# Antibody variants against a DUF2922 domain-containing protein from Tumebacillus

Target sequence, possibly a single domain of the protein: MQRNLELNFMTNLKKKAKLIIPEPKPNLTVTEIHNVMDLVIQKGIFGFPQGLAVEKLSARIVESNVVKIEL

Starting antibody Fv, with heavy (H:) and light (L:) chains each numbered sequentially: VH: EVQLVQSGAEVKKPGSSVKVSCKASGGTFSDYATSWVRQAPGQGLEWMGVIIPILGTANYAQKFQGRVTITADESTSTAYMELSSLRSEDTAVYYCARQRIGTDSAPSWGQGTLVTVSS VL: NFMLTQPHSVSESPGKTVTISCTRSSGNVGNSFRQWYQQRPGSAPTTVIYEGSKRPSGVPDRFSGSIDSSSNSASLTISGLKTEDEADYYCQSSDESDKGQVFGGGTKLTVL

Modelled complex:
Amino acid sequence: MQRNLELNFMTNLKKKAKLIIPEPKPNLTVTEIHNVMDLVIQKGIFGFPQGLAVEKLSARIVESNVVKIEL
Amino acid sequence: EVQLVQSGAEVKKPGSSVKVSCKASGGTFSDYATSWVRQAPGQGLEWMGVIIPILGTANYAQKFQGRVTITADESTSTAYMELSSLRSEDTAVYYCARQRIGTDSAPSWGQGTLVTVSS
Amino acid sequence: NFMLTQPHSVSESPGKTVTISCTRSSGNVGNSFRQWYQQRPGSAPTTVIYEGSKRPSGVPDRFSGSIDSSSNSASLTISGLKTEDEADYYCQSSDESDKGQVFGGGTKLTVL
Repeated sequence: MQRNLELNFMTNLKKKAKLIIPEPKPNLTVTEIHNVMDLVIQKGIFGFPQGLAVEKLSARIVESNVVKIEL
Repeated sequence: EVQLVQSGAEVKKPGSSVKVSCKASGGTFSDYATSWVRQAPGQGLEWMGVIIPILGTANYAQKFQGRVTITADESTSTAYMELSSLRSEDTAVYYCARQRIGTDSAPSWGQGTLVTVSS
Repeated sequence: NFMLTQPHSVSESPGKTVTISCTRSSGNVGNSFRQWYQQRPGSAPTTVIYEGSKRPSGVPDRFSGSIDSSSNSASLTISGLKTEDEADYYCQSSDESDKGQVFGGGTKLTVL
């Protein structure tokens, strides 16, 4: 099972941008998630093809399973 | 105002490792990002990687992937950069730079650490 | 990955205005984080422009940052040039492809 933290932003070009952080540390708080998203917006530590992140939209944990089917 | 103080200069043999420290002097919490940048003699600045302590992970420039390890100790407000399998072309001044969450301020720079790799 | 291209050197007389260009080879310079650093010989870099156009405390307003989308470049402009402005200048832009940062090659500013 793979766990990803997905952080969604609105850009200065009015487009949505997503930052995916694989295998986040457990028990991240809402405050900690806000702080990471603020780093992205205020300090520009990541770039996006959609433009500069300016607004926090959402955050979620996405879990996935892959079942290989032999042919 | 937060000052970044780096460890002292080091002379290393090829094939060895070096670990440079970068301590924030202002009692700062782990709500920051610390980047590492190096500068070979007479050359420009080169980005090596960043650590975001809240996430517990670091991100590295592809050139250094597999040789560099960036860590942080939140209790001492200190970041570390370790570079392994040193070569003569790794001779450089190594800088840390810090960006704080929630502060509308410029990145701060450490004073630099000269690492000399000589055979 | 992309490159940031700066002129190797520029020179100008005291009191005049100089502009240092920083051209991004791919992507859009306006959609990335842009910073400018000054480095005097033997010293660590210092930030003179952050977040595209903001000046840190202590940096005079004769330093300014701008972009030109048609040429995909950022510029550092220094007006009222003083001899103490003689230094190397580096631009920086975020790399949206690998979550890293790229520096320009640096520009040596000489004040004649």

The structures and binding effects described here may be plausible, but all were computed rather than measured.

## Step 1. Leucine in place of H:Thr103

With leucine in place of H:Thr103, in CDR-H3, the variant ranked about level with the starting design. The threonine had only grazed target Lys43 (target residues carry no prefix), and the leucine found no lasting partner, although H:Leu55 gained a contact with Leu28. The added hydrocarbon apparently had little to cover. The starting design remained the incumbent, the best so far.

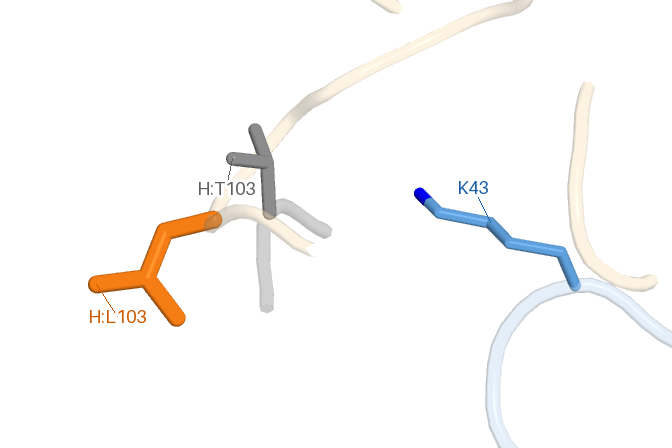
Leucine in place of H:Thr103 near Lys43, with the old side chain gray, the new one orange and the target blue. Each close-up shows one of several predicted models, with close polar atoms joined by dashes; the description keeps to bonds found in a majority of the models.

## Step 2. Valine in place of H:Ala33

Valine in place of H:Ala33, in CDR-H1, was predicted to be harmless but no improvement, and was not kept. Alanine had rested against helical Leu39 and loop residue Ile45, whereas valine met only Leu39. This nonpolar site seemed to tolerate a little extra bulk without rewarding it.

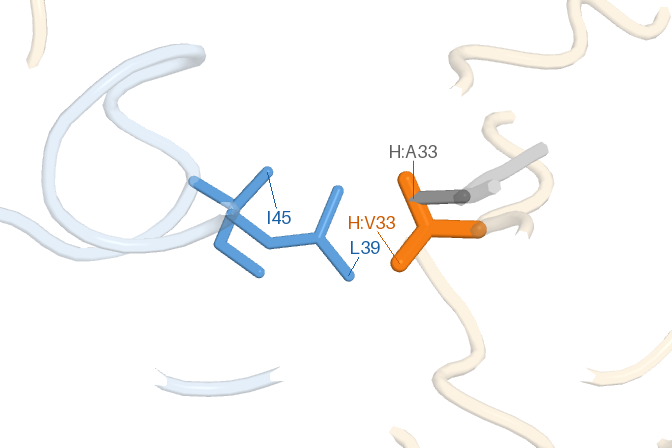
Valine in place of H:Ala33, beside target Leu39 and Ile45.

## Step 3. Lysine in place of L:Ser94

Lysine in place of L:Ser94, in CDR-L3, ranked worse and was dropped. The serine had lain just within reach of Gly44 and Gly47 in a target loop. The variant could not be placed reliably on the target, so its contacts were unknown. A long, charged side chain may have been hard to accommodate so near the loop's backbone.

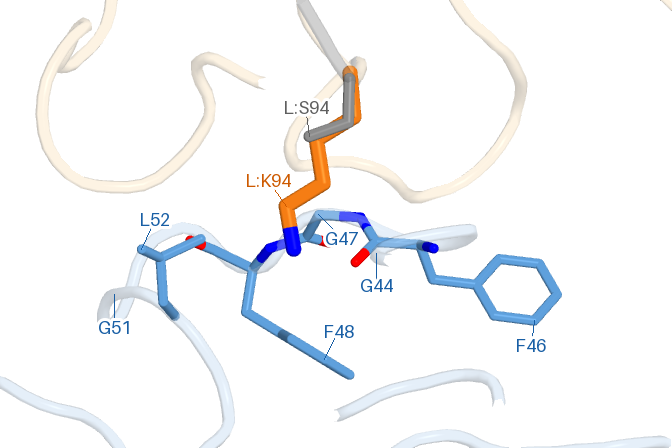
Lysine in place of L:Ser94, laid onto the earlier pose among target residues including Gly44, Phe46, Gly47 and Phe48.

## Step 4. Leucine in place of H:Ile101

Leucine in place of H:Ile101, in CDR-H3, was predicted to boost binding greatly, and this variant became the incumbent. Isoleucine had touched Asn35 and Leu39 on the target helix. Leucine kept both and extended to Asp38 and Gln42, while H:Asp31 gained a contact with Asn35.

Because the two side chains are isomers, shape was the likely explanation. Leucine branches one carbon farther from the backbone, which probably let it lie across successive turns of the helix.

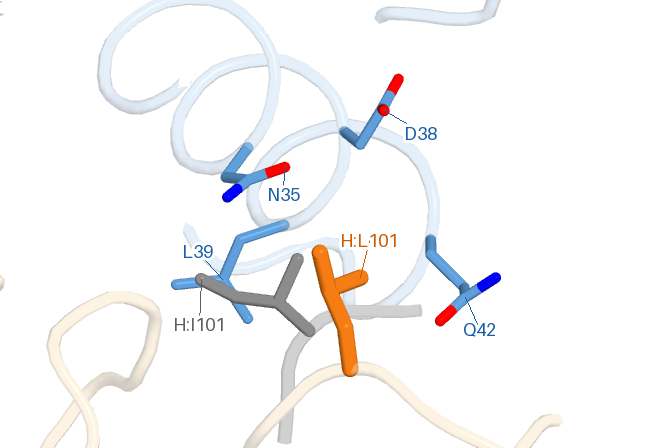
Leucine in place of H:Ile101, with target Asn35, Asp38, Leu39 and Gln42.

## Step 5. Phenylalanine in place of H:Ile54

The predicted effect of phenylalanine in place of H:Ile54, in CDR-H2, was strongly negative, and the incumbent stood. The ring retained isoleucine's contacts with Leu28 and Glu32 and added Lys25 and Val36, but H:Asp31 lost Asn35. Wider contact was thus no guarantee of a better fit. The rigid ring may have shifted the neighboring loop against the helix.

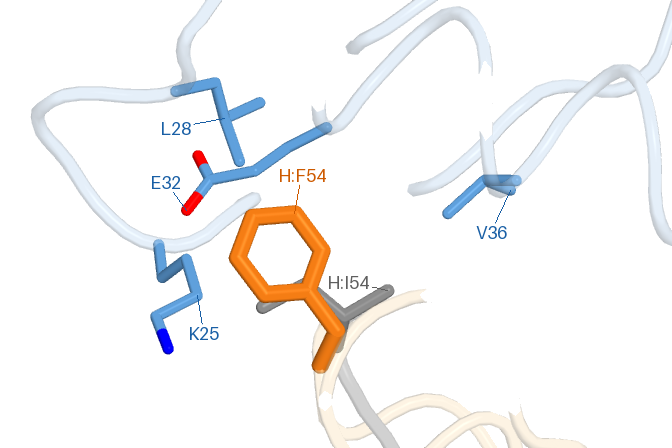
Phenylalanine in place of H:Ile54, with target Lys25, Leu28, Glu32 and Val36.

## Step 6. Tyrosine in place of H:Gly56

A variant with tyrosine in place of H:Gly56, also in CDR-H2, ranked far worse and was set aside. Glycine had brushed Lys25, while tyrosine made no consistent target contact. Elsewhere H:Leu55 reached Leu28 and L:Asn31 formed a hydrogen bond to Asn12, but H:Asp31 parted from Asn35. These mixed changes did not explain so large a penalty.

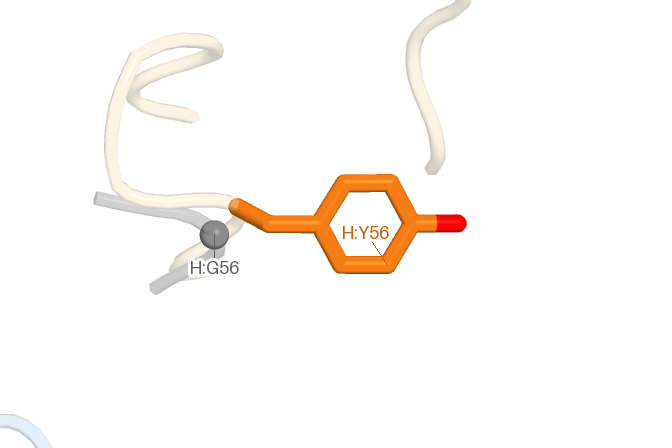
Tyrosine in place of H:Gly56, with no target residue close enough to be drawn.

## Step 7. Glutamine in place of H:Asp31

Glutamine in place of H:Asp31, in CDR-H1, was predicted to diminish binding sharply. Aspartate had sat against Asn35, whereas glutamine merely skimmed Leu39. The longer polar side chain appeared to fit this helix face poorly, and a new contact between L:Phe33 and Gly44 did not compensate. The mutation was discarded.

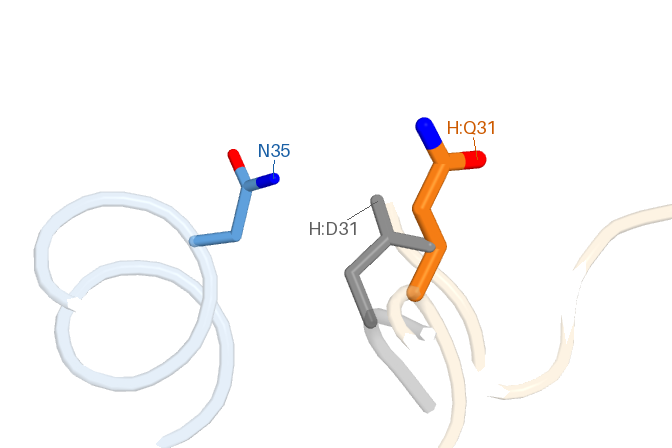
Glutamine in place of H:Asp31, near target Asn35.

## Step 8. Leucine in place of H:Ile52

With leucine in place of H:Ile52, in CDR-H2, the antibody was predicted to bind more weakly, so isoleucine stayed. It had bridged Val36 on the helix and Phe46 in the following loop, while leucine reached only Phe46. H:Ile54 picked up Val36, and H:Asp31 lost Asn35. In contrast to H:101, this site seemed to prefer branching close to the backbone.

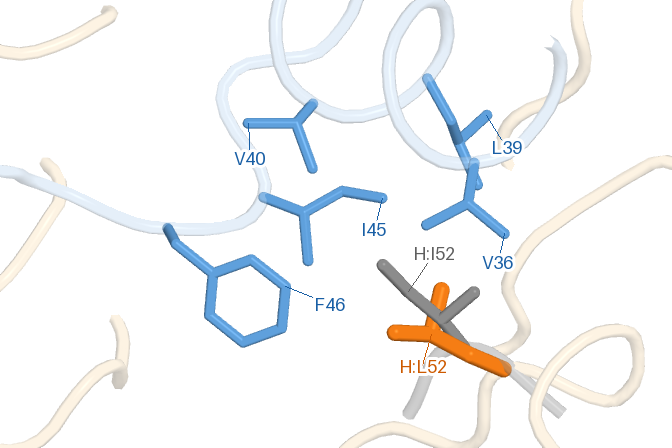
Leucine in place of H:Ile52, among target Val36, Leu39, Val40, Ile45 and Phe46.

## Step 9. Threonine in place of H:Asp31

Threonine in place of H:Asp31 was predicted to be helpful, and it joined H:Leu101 in the incumbent. Where aspartate had met only Asn35, threonine also lay against Val36 and Leu39. L:Lys99 gained a contact with Leu19, while the backbone of H:Arg100 lost its hydrogen bond to Lys43.

Threonine carries a methyl and a hydroxyl on a short branch. That combination plausibly suited a patch where a polar amide adjoined aliphatic side chains.

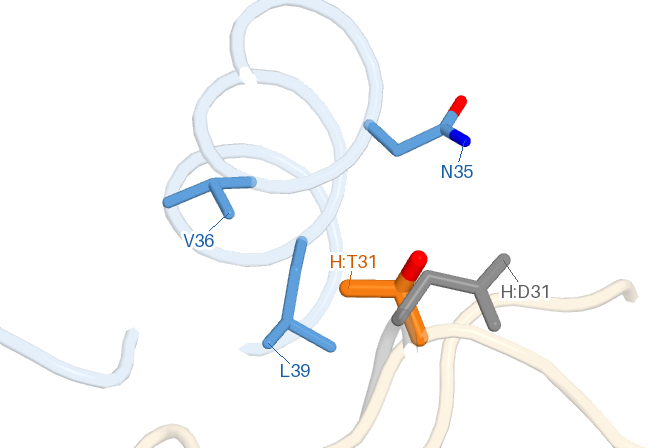
Threonine in place of H:Asp31, with target Asn35, Val36 and Leu39.

## Step 10. Serine in place of H:Leu101

Serine in place of H:Leu101 ranked worse than the new incumbent and was not adopted. Of leucine's contacts with Asn35, Asp38, Leu39 and Gln42, only that with Leu39 survived. Although much of this patch is polar, a small hydroxyl-bearing residue was apparently no substitute for one long enough to span it.

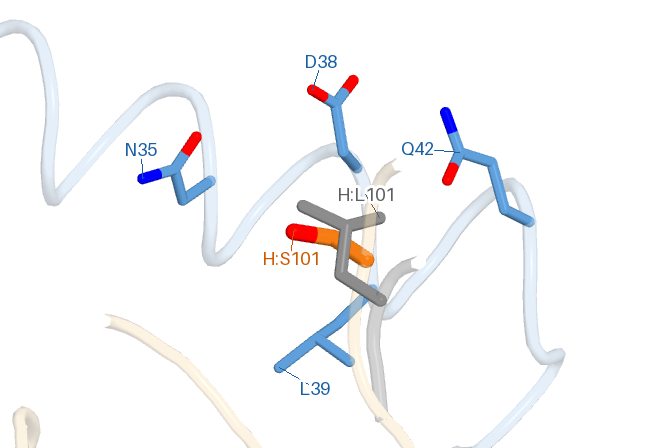
Serine in place of H:Leu101, beside target Asn35, Asp38, Leu39 and Gln42.

## Step 11. Alanine in place of H:Leu101

For alanine in place of H:Leu101, the predicted effect was negative, and leucine was retained. Alanine touched only Asn35. L:Asn31 gained Leu13, but a hydrogen bond between the backbones of H:Leu55 and Lys25 disappeared. Taken with serine, this suggested that a short residue fell short here whether polar or nonpolar.

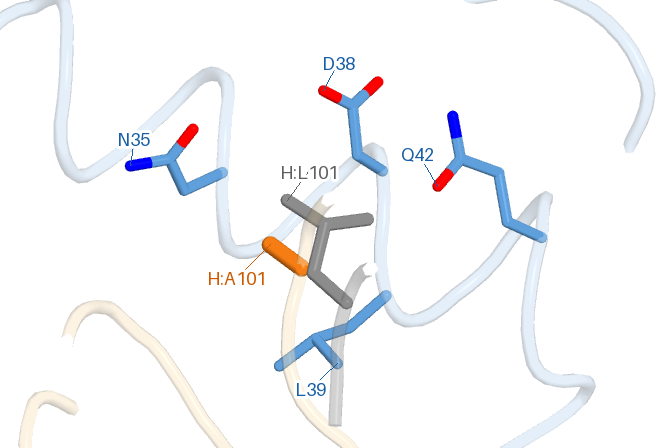
Alanine in place of H:Leu101, with target Asn35, Asp38, Leu39 and Gln42.

## Step 12. Asparagine in place of H:Thr31

Asparagine in place of H:Thr31 was predicted to be very harmful and was rejected. It kept Asn35 but gave up Val36 and Leu39, although the hydrogen bond from the H:Arg100 backbone to Lys43 returned. Like aspartate and glutamine, asparagine lacks threonine's methyl group, supporting the inference that compact nonpolar contact mattered at this position.

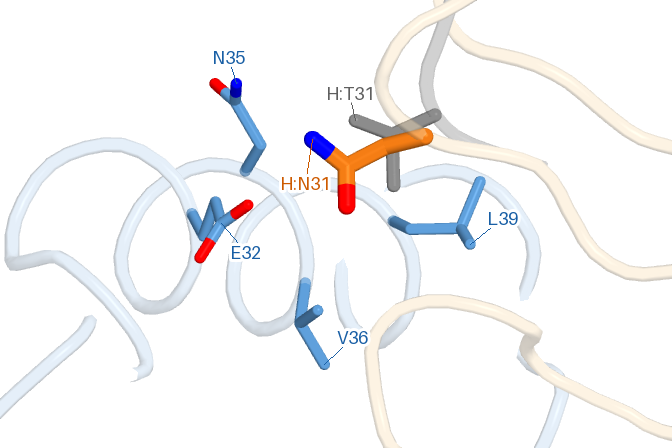
Asparagine in place of H:Thr31, with target Glu32, Asn35, Val36 and Leu39.

## Step 13. Arginine in place of H:Ala33

The variant with arginine in place of H:Ala33 ranked far worse and went no further. Alanine had nestled against Ile45 in the incumbent, and no dependable binding geometry emerged for arginine. A nonpolar site that had accepted valine probably could not house a much longer side chain or solvate its charge.

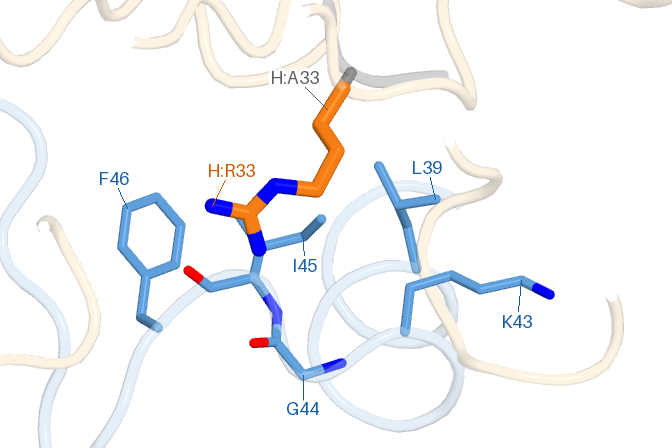
Arginine in place of H:Ala33, overlaid on the earlier pose with target Leu39, Lys43, Gly44, Ile45 and Phe46.

## Step 14. Leucine in place of H:Gly56

Leucine in place of H:Gly56 had a roughly neutral predicted effect, leaving the incumbent unchanged. Both residues only skirted Lys25. Hydrogen bonds appeared from the H:Arg100 backbone to Lys43 and from L:Glu51 to Gln42, while the backbone bond between H:Leu55 and Lys25 was lost. Glycine itself therefore seemed dispensable, and the tyrosine penalty may have been particular to that residue or to the earlier incumbent.

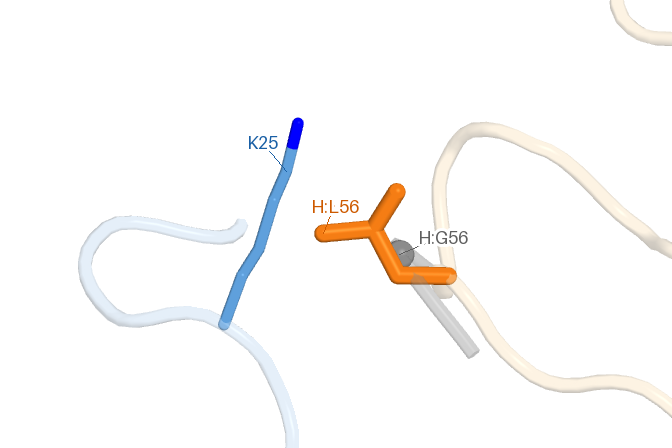
Leucine in place of H:Gly56, near target Lys25.

## Step 15. Glutamate in place of H:Leu55

With glutamate in place of H:Leu55, in CDR-H2, the antibody was predicted to bind far more weakly, and leucine was kept. Its side chain had lain against Ile21 on a strand and Val36 on the helix, with its backbone hydrogen-bonded to that of Lys25. The variant's placement was too uncertain to interpret. A likely cause was the cost of stripping water from a carboxylate against a hydrophobic surface.

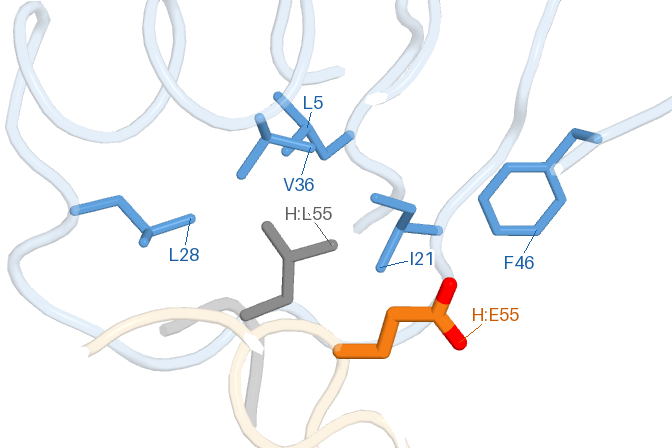
Glutamate in place of H:Leu55, laid onto the earlier pose with target Leu5, Ile21, Leu28, Val36 and Phe46.

## Step 16. Aspartate in place of H:Ser105

Aspartate in place of H:Ser105, in CDR-H3, ranked about the same as the incumbent and was not carried forward. Serine had hydrogen-bonded to Lys43 through both backbone and side chain. Aspartate made only glancing contact with that lysine, so the opposite charges produced no salt bridge. The contacts left unexplained why losing the hydrogen bonds cost so little.

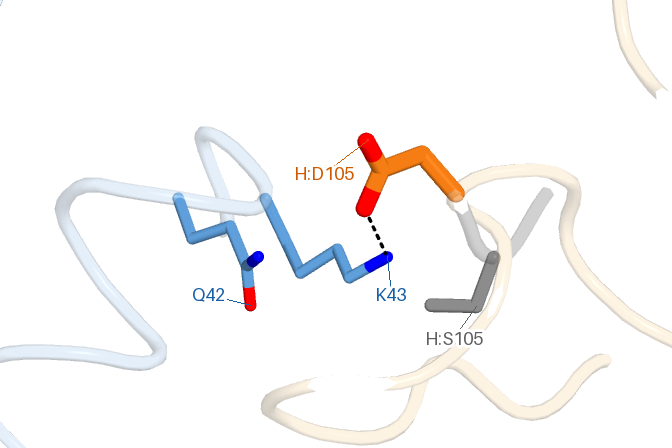
Aspartate in place of H:Ser105, beside target Gln42 and Lys43.

## Step 17. Tyrosine in place of L:Ser32

Tyrosine in place of L:Ser32, in CDR-L1, was predicted to boost binding and entered the incumbent. Serine had scarcely reached Leu52, whereas tyrosine settled against Gly47 and Phe48. In CDR-L3, L:Asp95 and L:Ser97 gained backbone-to-backbone hydrogen bonds with Gly47. Meanwhile L:Glu96 released Gly47 and Phe48, and L:Lys99 released Leu19.

Glycine leaves its backbone accessible to a flat ring. The tyrosine may have exploited that surface while allowing CDR-L3 to pair with the target loop.

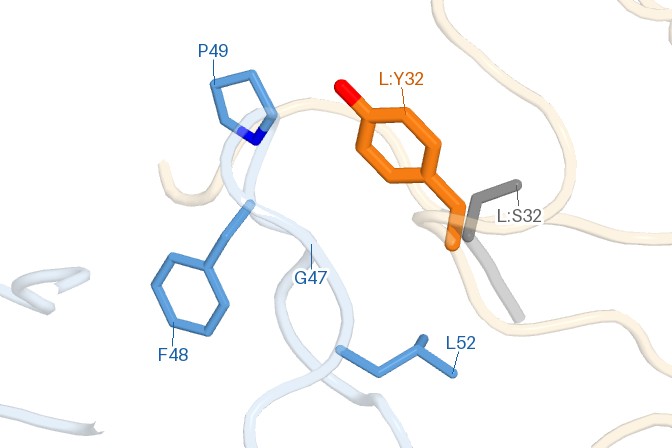
Tyrosine in place of L:Ser32, with target Gly47, Phe48, Pro49 and Leu52.

## The final design and what the predictions favored

The best design combined threonine in place of H:Asp31, leucine in place of H:Ile101 and tyrosine in place of L:Ser32. It ranked far better than the start, and its interface was modelled with confidence.

Final sequence: VH: EVQLVQSGAEVKKPGSSVKVSCKASGGTFSTYATSWVRQAPGQGLEWMGVIIPILGTANYAQKFQGRVTITADESTSTAYMELSSLRSEDTAVYYCARQRLGTDSAPSWGQGTLVTVSS VL: NFMLTQPHSVSESPGKTVTISCTRSSGNVGNYFRQWYQQRPGSAPTTVIYEGSKRPSGVPDRFSGSIDSSSNSASLTISGLKTEDEADYYCQSSDESDKGQVFGGGTKLTVL

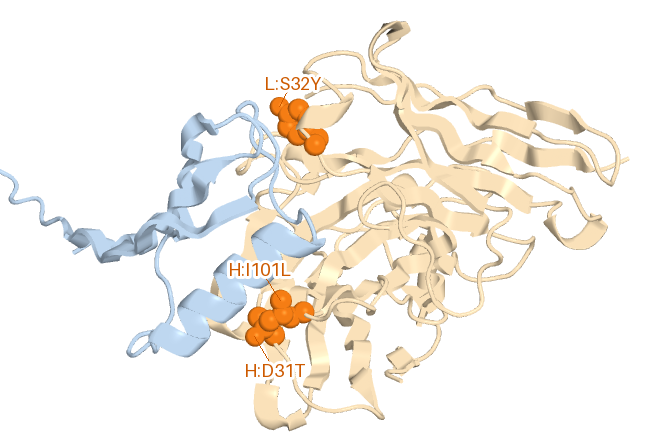
The whole final complex, with the target pale blue, the binder pale orange and side chains differing from the start as orange spheres.

Along the target helix, the predictions favored side chains of closely matched shape: leucine at H:101 to reach from Asn35 to Gln42, and compact threonine at H:31 for Asn35, Val36 and Leu39. Aliphatic H:Ile52, H:Ile54 and H:Leu55 covered the largely hydrophobic surface around Ile21, Val36 and Phe46, and a small nonpolar residue suited H:33.

At the loop beyond the helix, they favored tyrosine at L:32 against Gly47 and Phe48, accompanied by backbone hydrogen bonds from CDR-L3. In the final model, H:Gln99, H:Gly102 and H:Ser105 hydrogen-bonded to the helix end at Gln42 and Lys43, with L:Phe33 alongside. Salt bridges joined L:Glu51 to Lys43 and H:Glu74 to Lys25, though neither was tested by mutation.

The predictions disfavored the charged residues tried at H:33, H:55 and L:94, the aromatic rings tried at H:54 and H:56, amides at H:31, leucine at H:52 and short side chains at H:101. Extra hydrocarbon at the fringe brought no predicted benefit, so fit to the helix and its adjoining loop appeared to count for more than bulk.